Biochemist: This site mixes charged and nonpolar side chains across helices, strands and loops, so a nanobody has to cover greasy surface without stranding polar groups away from water.

The target is an Enterobacteriaceae cytochrome, or possibly one domain of it: MTNETKPLTDFDQMMKDLSAENKPVEFGKYTFYVRPMTVAEYNIHTENDDKLSRDEETIFRCTMNKDGSQMFTNIEQVKLLNVQLRRVLIGNIAHLTLYIDPAVFEKK

The starting nanobody is: QVQLQESGGGLVQAGGSLRLSCAVSGIAVSLLIMYWYRQAPGKQRELVAIITPKGNIDYADSAKGRFTISRDNTKNTVYLQMDNLKPEDTAVYYCNAQDKKNAYWGQGTQVTVSS

Here is the predicted structure of the unmutated complex.
């Protein structure tokens, strides 16, 4: 009688967090998955002065299903999301973009 | 109706090369953000390369220095040249296109790299 389910070490958890896996984002009982923008996508984002449309387009591109496929097939699906969910998604995408890949800023 | 058709996959020895093609119909490829993704068995689909309408290009770290995305507007086709292939590049490769309203996906082409 023993179950030796060992928790991940700090190093193991760090390596998992730094993996290529898309980041889960919790909203209520639902989980969404996001990836960072690439440098090219970031340039498209920053060149669009219309904050609402650029955020919608970035959510459209960077929100994934758990299996890594794209969650939204049409941007109208993104426009149906409430404001709070859109802010949570774009906030997490932006955070990943700026935090995980500092080289994104160097490719401008 | 927009359609994407991948081709060029196959079996290749490690160290070898393949060129994938994504033929686009129904819209000019120069208007689209074009992506290559790949998905190995049991893994998440992952971004490999992107080319934008303005010609800006990015690669995943796993592809840098070995893979090259390009676009031929005359043939309305996007390519992925894959050099120095490794067994871990074995996956189904998908092209994906996006305009500001819709996302489009191809059916995928299998790339198998033997050791």
């Amino acid at each position: 009688m023993t179950n030796e389910t060992k928790p991940l070490t700090d190093f193991d958890q760090m390596m998992k967090d730094l993996s290529a896996e898309n980041k889960p984002v919790e909203f209520g009982k639902y989980t969404f998955y996001v990836r960072p923008m690439t440098v090219a996508e970031y340039n498209i984002h920053t060149e669009n002065d219309d904050k609402l449309s650029r955020d919608e387009e970035t959510i459209f591109r960077c929100t994934m299903n758990k299996d890594g496929s794209q969650m939204f097939t049409n941007i109208e699906q993104v426009k149906l999301l409430n404001v709070q969910l859109r802010r949570v998604l774009i906030g997490n995408i932006a955070h990943l973009t700026l935090y995980i890949d500092p080289a994104v800023f160097e490719k401008k | 109706q927009v359609q994407l058709q991948e081709s060029g996959g196959g079996l290749v020895q490690a160290g070898g090369s393949l060129r994938l093609s994504c033929a686009v119909s129904g819209i000019a490829v120069s208007l689209l953000i074009m992506y290559w993704y790949r998905q190995a068995p049991g893994k998440q689909r992952e971004l490999v390369a992107i080319i934008t309408p303005k010609g800006n290009i990015d690669y995943a770290d796993s592809a840098k220095g070995r893979f090259t995305i390009s676009r031929d507007n005359t043939k309305n086709t996007v390519y992925l040249q894959m050099d120095n292939l490794k067994p871990e590049d074995t996956a189904v490769y998908y092209c994906n296109a996006q305009d500001k309203k819709n996302a489009y996906w191809g059916q995928g082409t299998q790339v198998t790299v033997s050791s």

Structural biologist: Every structure and binding effect here is a prediction, and nothing is measured. Numbering runs sequentially along each chain, with no antibody scheme. Substitutions are always in the nanobody, and each design is built on, and compared with, the best so far, the baseline.

Biochemist: Gain, loss or no change from tyrosine 35 to tryptophan, lysine 54 to asparagine and asparagine 56 to phenylalanine?

Structural biologist: A large predicted loss. In the baseline, Tyr35 in CDR1 hydrogen-bonds to target Glu41, while in CDR2 Lys54 forms a salt bridge with target Glu47 and Asn56 only grazes the surface. The variant cannot be placed reliably, and no single substitution can be blamed.

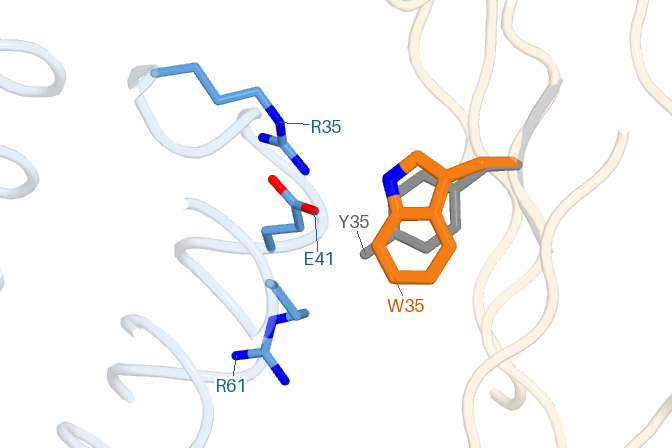
Tyrosine 35 to tryptophan, overlaid on the baseline pose, with the old side chain gray, the new orange, and target Arg35, Glu41 and Arg61 blue. The close-ups each come from a single predicted structure, whose polar contacts are dashed; the discussion ignores those that don't recur across predictions.

Biochemist: Would you keep or drop aspartate 58 to methionine?

Structural biologist: Drop it; predicted binding suffers. Asp58 in CDR2 hydrogen-bonds to target Thr38 and the backbone of Val39 and Ala40. Methionine probably cannot replace those bonds, and the binding geometry becomes uncertain.

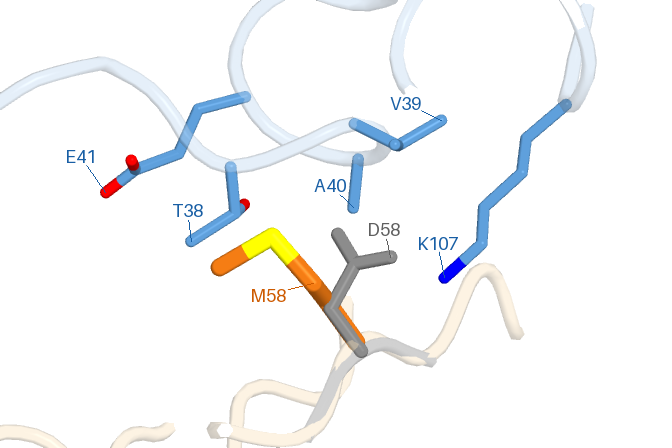
Aspartate 58 to methionine, overlaid on the baseline pose, with target Thr38, Val39 and Ala40.

Biochemist: In which direction does tyrosine 35 to glutamate push binding?

Structural biologist: Sharply downward in the prediction, with no dependable pose. A ring that rests against target Glu41 and donates a hydrogen bond gives way to a like charge, which probably repels it.

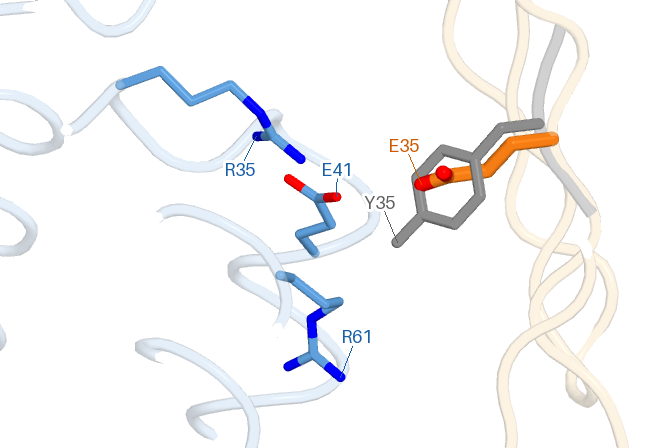
Tyrosine 35 to glutamate, with target Arg35, Glu41 and Arg61.

Biochemist: Gain, loss or no change from asparagine 102 to threonine, in CDR3?

Structural biologist: Essentially no predicted change, so the baseline stands. Either small polar side chain hydrogen-bonds to target Asn74.

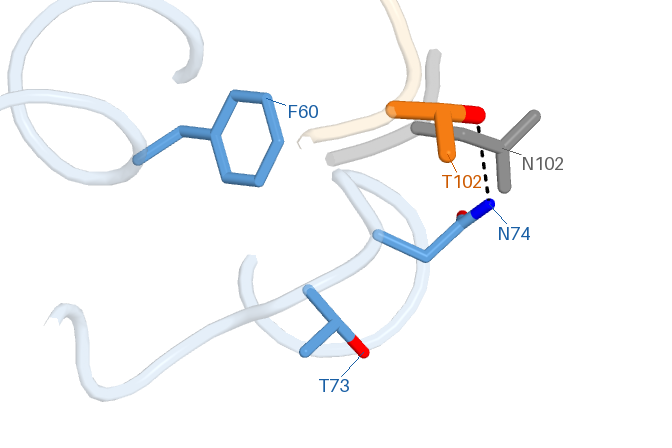
Asparagine 102 to threonine, with target Phe60, Thr73 and Asn74.

Biochemist: Would you keep a design combining isoleucine 33 to valine, tyrosine 35 to isoleucine and isoleucine 50 to glutamine?

Structural biologist: Drop it; modelled binding suffers badly. The baseline's Ile33 lies against target Ile44, and its Ile50 against target Thr38, Ala40 and Glu41. Altering both while removing the Tyr35 hydroxyl leaves no trustworthy pose, and the effects cannot be separated.

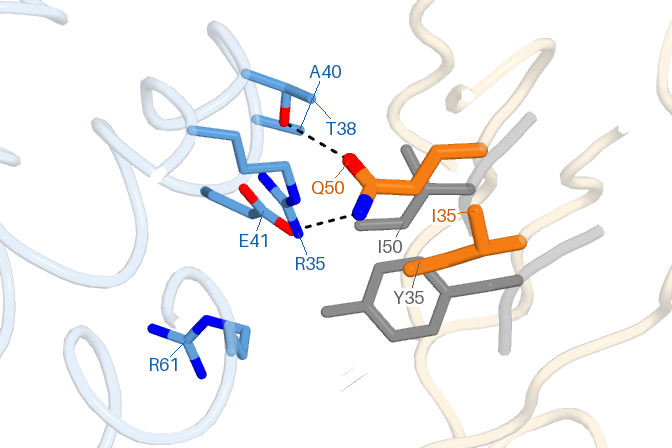
Isoleucine 50 to glutamine and tyrosine 35 to isoleucine, with target Thr38, Ala40 and Glu41.

Biochemist: Which way does aspartate 99 to serine push binding?

Structural biologist: Nowhere; predicted binding stays about level, and the baseline holds. Either residue at this CDR3 position merely brushes target Phe60.

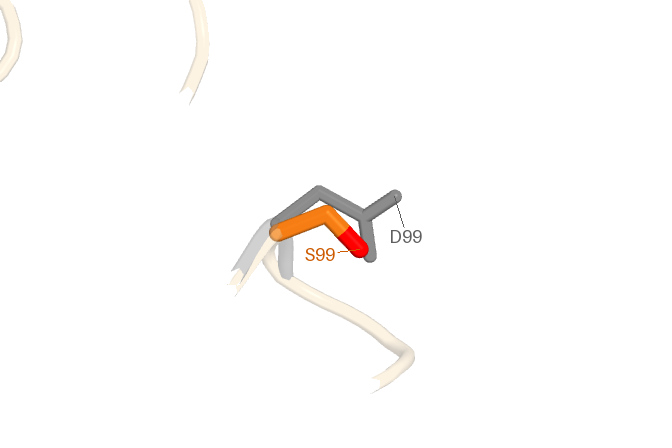
Aspartate 99 to serine, with no target residue close enough to draw.

Biochemist: Gain, loss or no change from asparagine 102 to tyrosine?

Structural biologist: A predicted gain, and Tyr102 joins the baseline. It trades the hydrogen bond to target Asn74 for packing against that residue, so a broad ring may be worth more here than an exposed polar bond.

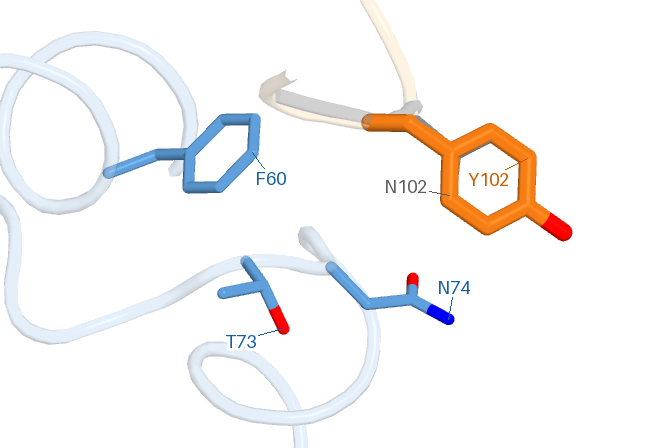
Asparagine 102 to tyrosine, with target Phe60, Thr73 and Asn74.

Biochemist: Keep or drop tyrosine 35 to methionine?

Structural biologist: Drop it; computed binding falls steeply, and the pose is unresolved. Methionine offers bulk but no hydrogen-bond donor for target Glu41, which suggests that greasiness alone is insufficient.

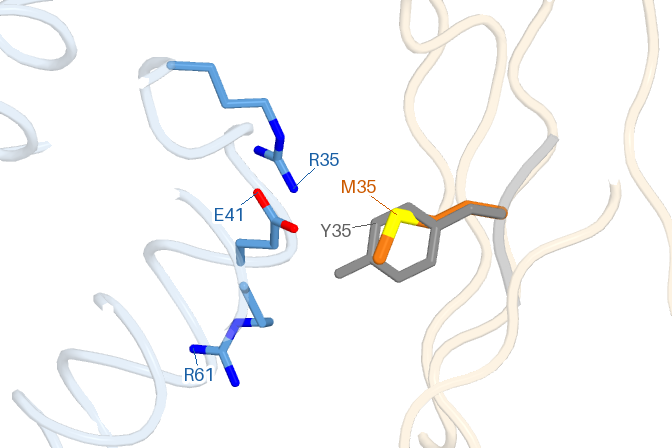
Tyrosine 35 to methionine, with target Arg35, Glu41 and Arg61.

Biochemist: Where does glutamine 98 to phenylalanine, in CDR3, push binding?

Structural biologist: Upward in the prediction, making a new baseline. Both residues lie against target Phe60 and Arg61, but a ring plausibly suits an aromatic neighbour and a flat arginine group better. The nanobody's Ile33 now reaches that arginine too.

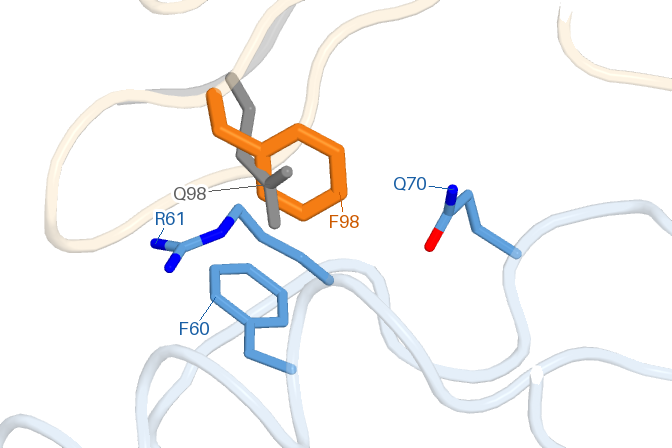
Glutamine 98 to phenylalanine, with target Phe60, Arg61 and Gln70.

Biochemist: Gain, loss or no change from alanine 103 to glutamate?

Structural biologist: A large predicted loss, with no reliable placement. Ala103 in CDR3 nestles against target Phe60 and Thr73, pairing backbones with the latter. A long, charged side chain probably does not fit.

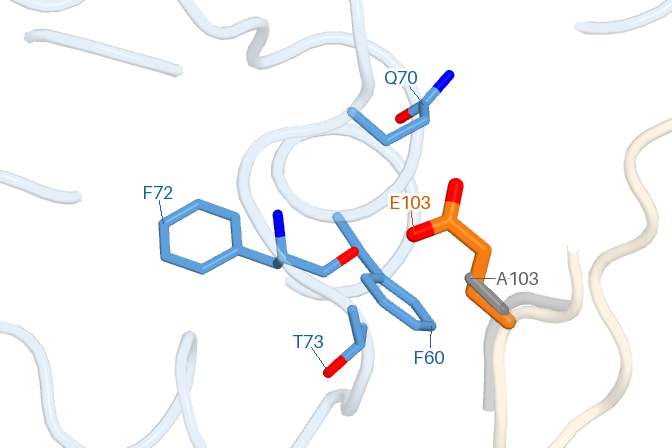
Alanine 103 to glutamate, overlaid on the baseline pose, with target Phe60, Phe72 and Thr73.

Biochemist: Would you keep aspartate 99 to tyrosine?

Structural biologist: Drop it; predicted binding weakens. Neither residue holds a lasting target contact. The nanobody's Ala103 loses its packing against target Thr73, but its Lys101 gains a salt bridge to target Glu76, so the contacts give no clear explanation.

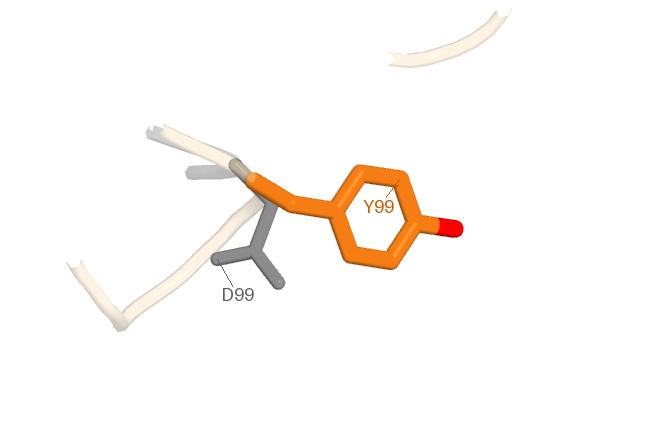
Aspartate 99 to tyrosine, with no target residue close enough to draw.

Biochemist: In which direction do leucine 31 to glutamate, asparagine 56 to tryptophan and aspartate 99 to threonine push binding?

Structural biologist: Upward, as modelled, and all three enter the baseline. Where Asn56 skims target Ala40 and Asn43, the tryptophan spreads across both, plus target Ile44 and Glu47. The nanobody's position 31 still has no stable contact, and its Thr99 only grazes target Phe60. The added coverage is suggestive, but no design isolates it.

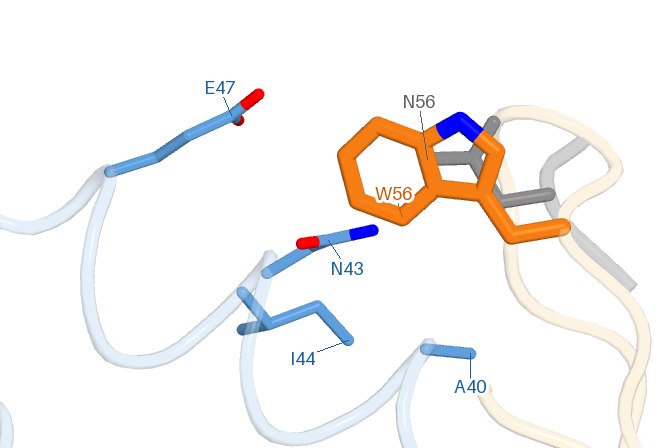
Asparagine 56 to tryptophan, with target Ala40, Asn43, Ile44 and Glu47.

Biochemist: Gain, loss or no change from aspartate 58 to glycine?

Structural biologist: A predicted loss. Without a side chain, the hydrogen bonds and packing with target Thr38, Val39 and Ala40 disappear.

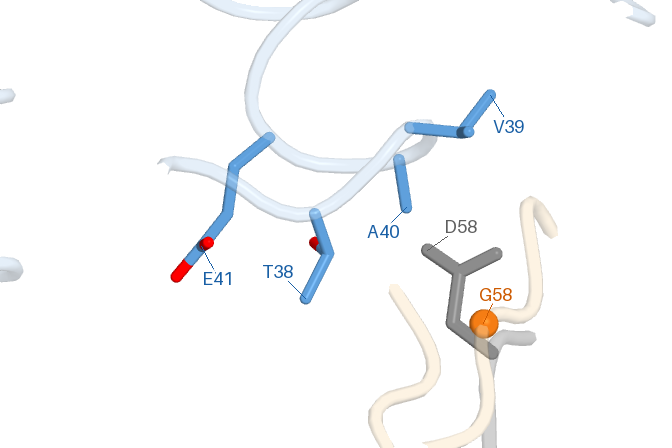
Aspartate 58 to glycine, with target Thr38, Val39 and Ala40.

Biochemist: Keep or drop aspartate 58 to threonine with asparagine 96 to tyrosine and tyrosine 102 to glutamine?

Structural biologist: Drop it; computed binding suffers. Thr58 still bonds to the target's Ala40 backbone but no longer to its Thr38 or Val39. The new Tyr96 leans on target Gln70, which the nanobody's Trp105 leaves, and Gln102 hydrogen-bonds to target Thr73 and Asn74. The additions apparently fail to compensate, though individual effects are unknown.

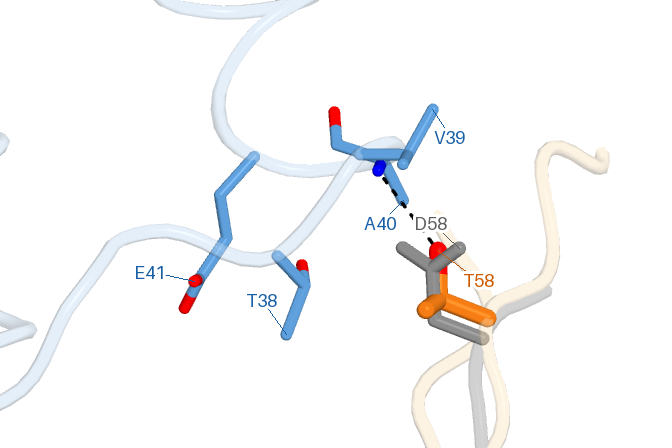
Aspartate 58 to threonine, with target Thr38, Val39 and Ala40.

Biochemist: Which way does tyrosine 35 to aspartate push binding?

Structural biologist: Far downward in the prediction. Contact with target Glu41 is lost, presumably because aspartate is both short and like-charged.

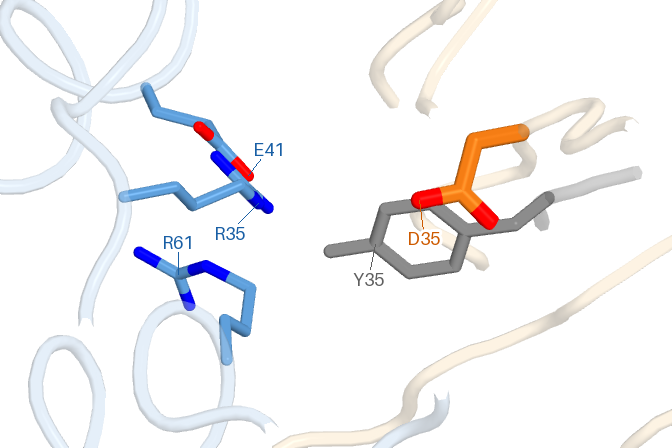
Tyrosine 35 to aspartate, with target Arg35, Glu41 and Arg61.

Biochemist: Gain, loss or no change from glutamate 31 to leucine, phenylalanine 98 to glutamine and lysine 101 to tyrosine?

Structural biologist: A large predicted loss. Gln98 hydrogen-bonds to target Gln70 but gives up the ring's packing against target Phe60, Arg61 and Gln70. Tyr101 retains the backbone bond to target Ile75, and position 31 stays disengaged. Given the earlier gain from phenylalanine alone, its removal probably contributes.

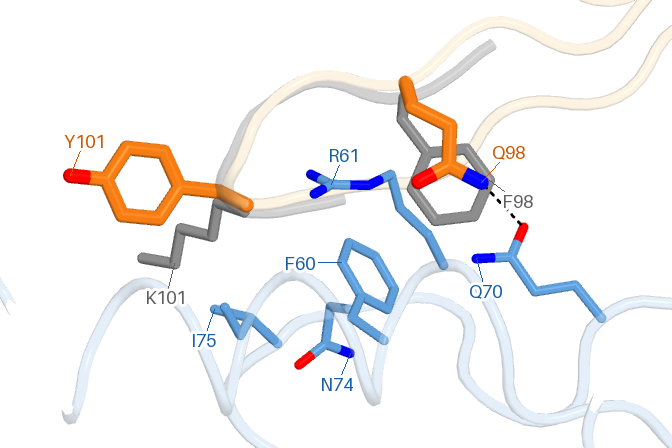
Lysine 101 to tyrosine and phenylalanine 98 to glutamine, with target Phe60, Arg61, Gln70 and Ile75.

Biochemist: Would you keep or drop lysine 54 to histidine?

Structural biologist: Drop it; predicted binding declines. The salt bridge to target Glu47 dwindles to a glancing contact, likely because histidine is shorter and mostly uncharged.

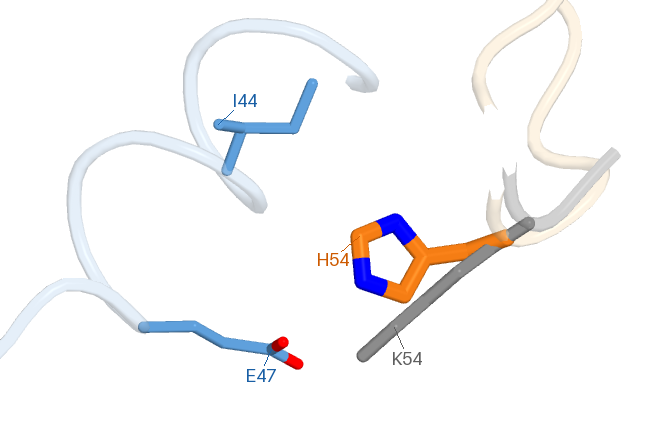
Lysine 54 to histidine, with target Ile44 and Glu47.

Biochemist: Which design comes out best overall?

Structural biologist: The one carrying Glu31, Trp56, Phe98, Thr99 and Tyr102, predicted to bind far better than the start: QVQLQESGGGLVQAGGSLRLSCAVSGIAVSELIMYWYRQAPGKQRELVAIITPKGWIDYADSAKGRFTISRDNTKNTVYLQMDNLKPEDTAVYYCNAFTKKYAYWGQGTQVTVSS

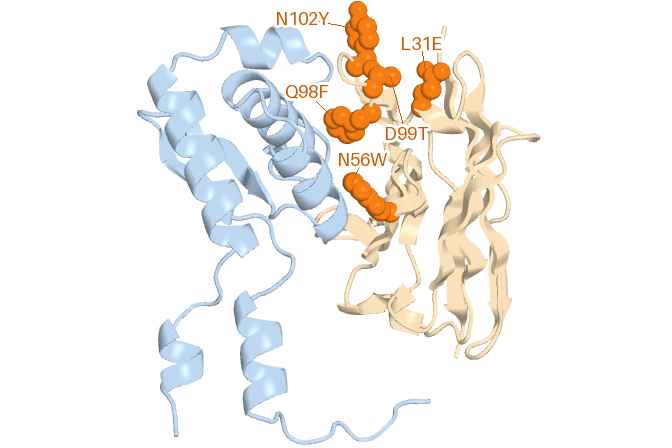
The final complex, with the target pale blue, the nanobody pale orange, and side chains that differ from the start as orange spheres.

Biochemist: So what does this target want from a binder?

Structural biologist: The predictions favor preserving the binder's polar anchors: Tyr35 donating a hydrogen bond to target Glu41, Asp58 accepting them from target Thr38 and the adjoining backbone, and a positive Lys54 facing target Glu47. They also favor a small Ala103 where the backbones pair.

Around these, they favor aromatic rings on the binder: Phe98 against target Phe60 and Arg61, Tyr102 against target Asn74 and, less certainly, Trp56 along the helix bearing target Ile44. They argue against replacing Tyr35, whether with an acid or a plain hydrophobe, giving up the carboxylate at 58 or the charge at 54, and putting tyrosine at 99 or glutamate at 103.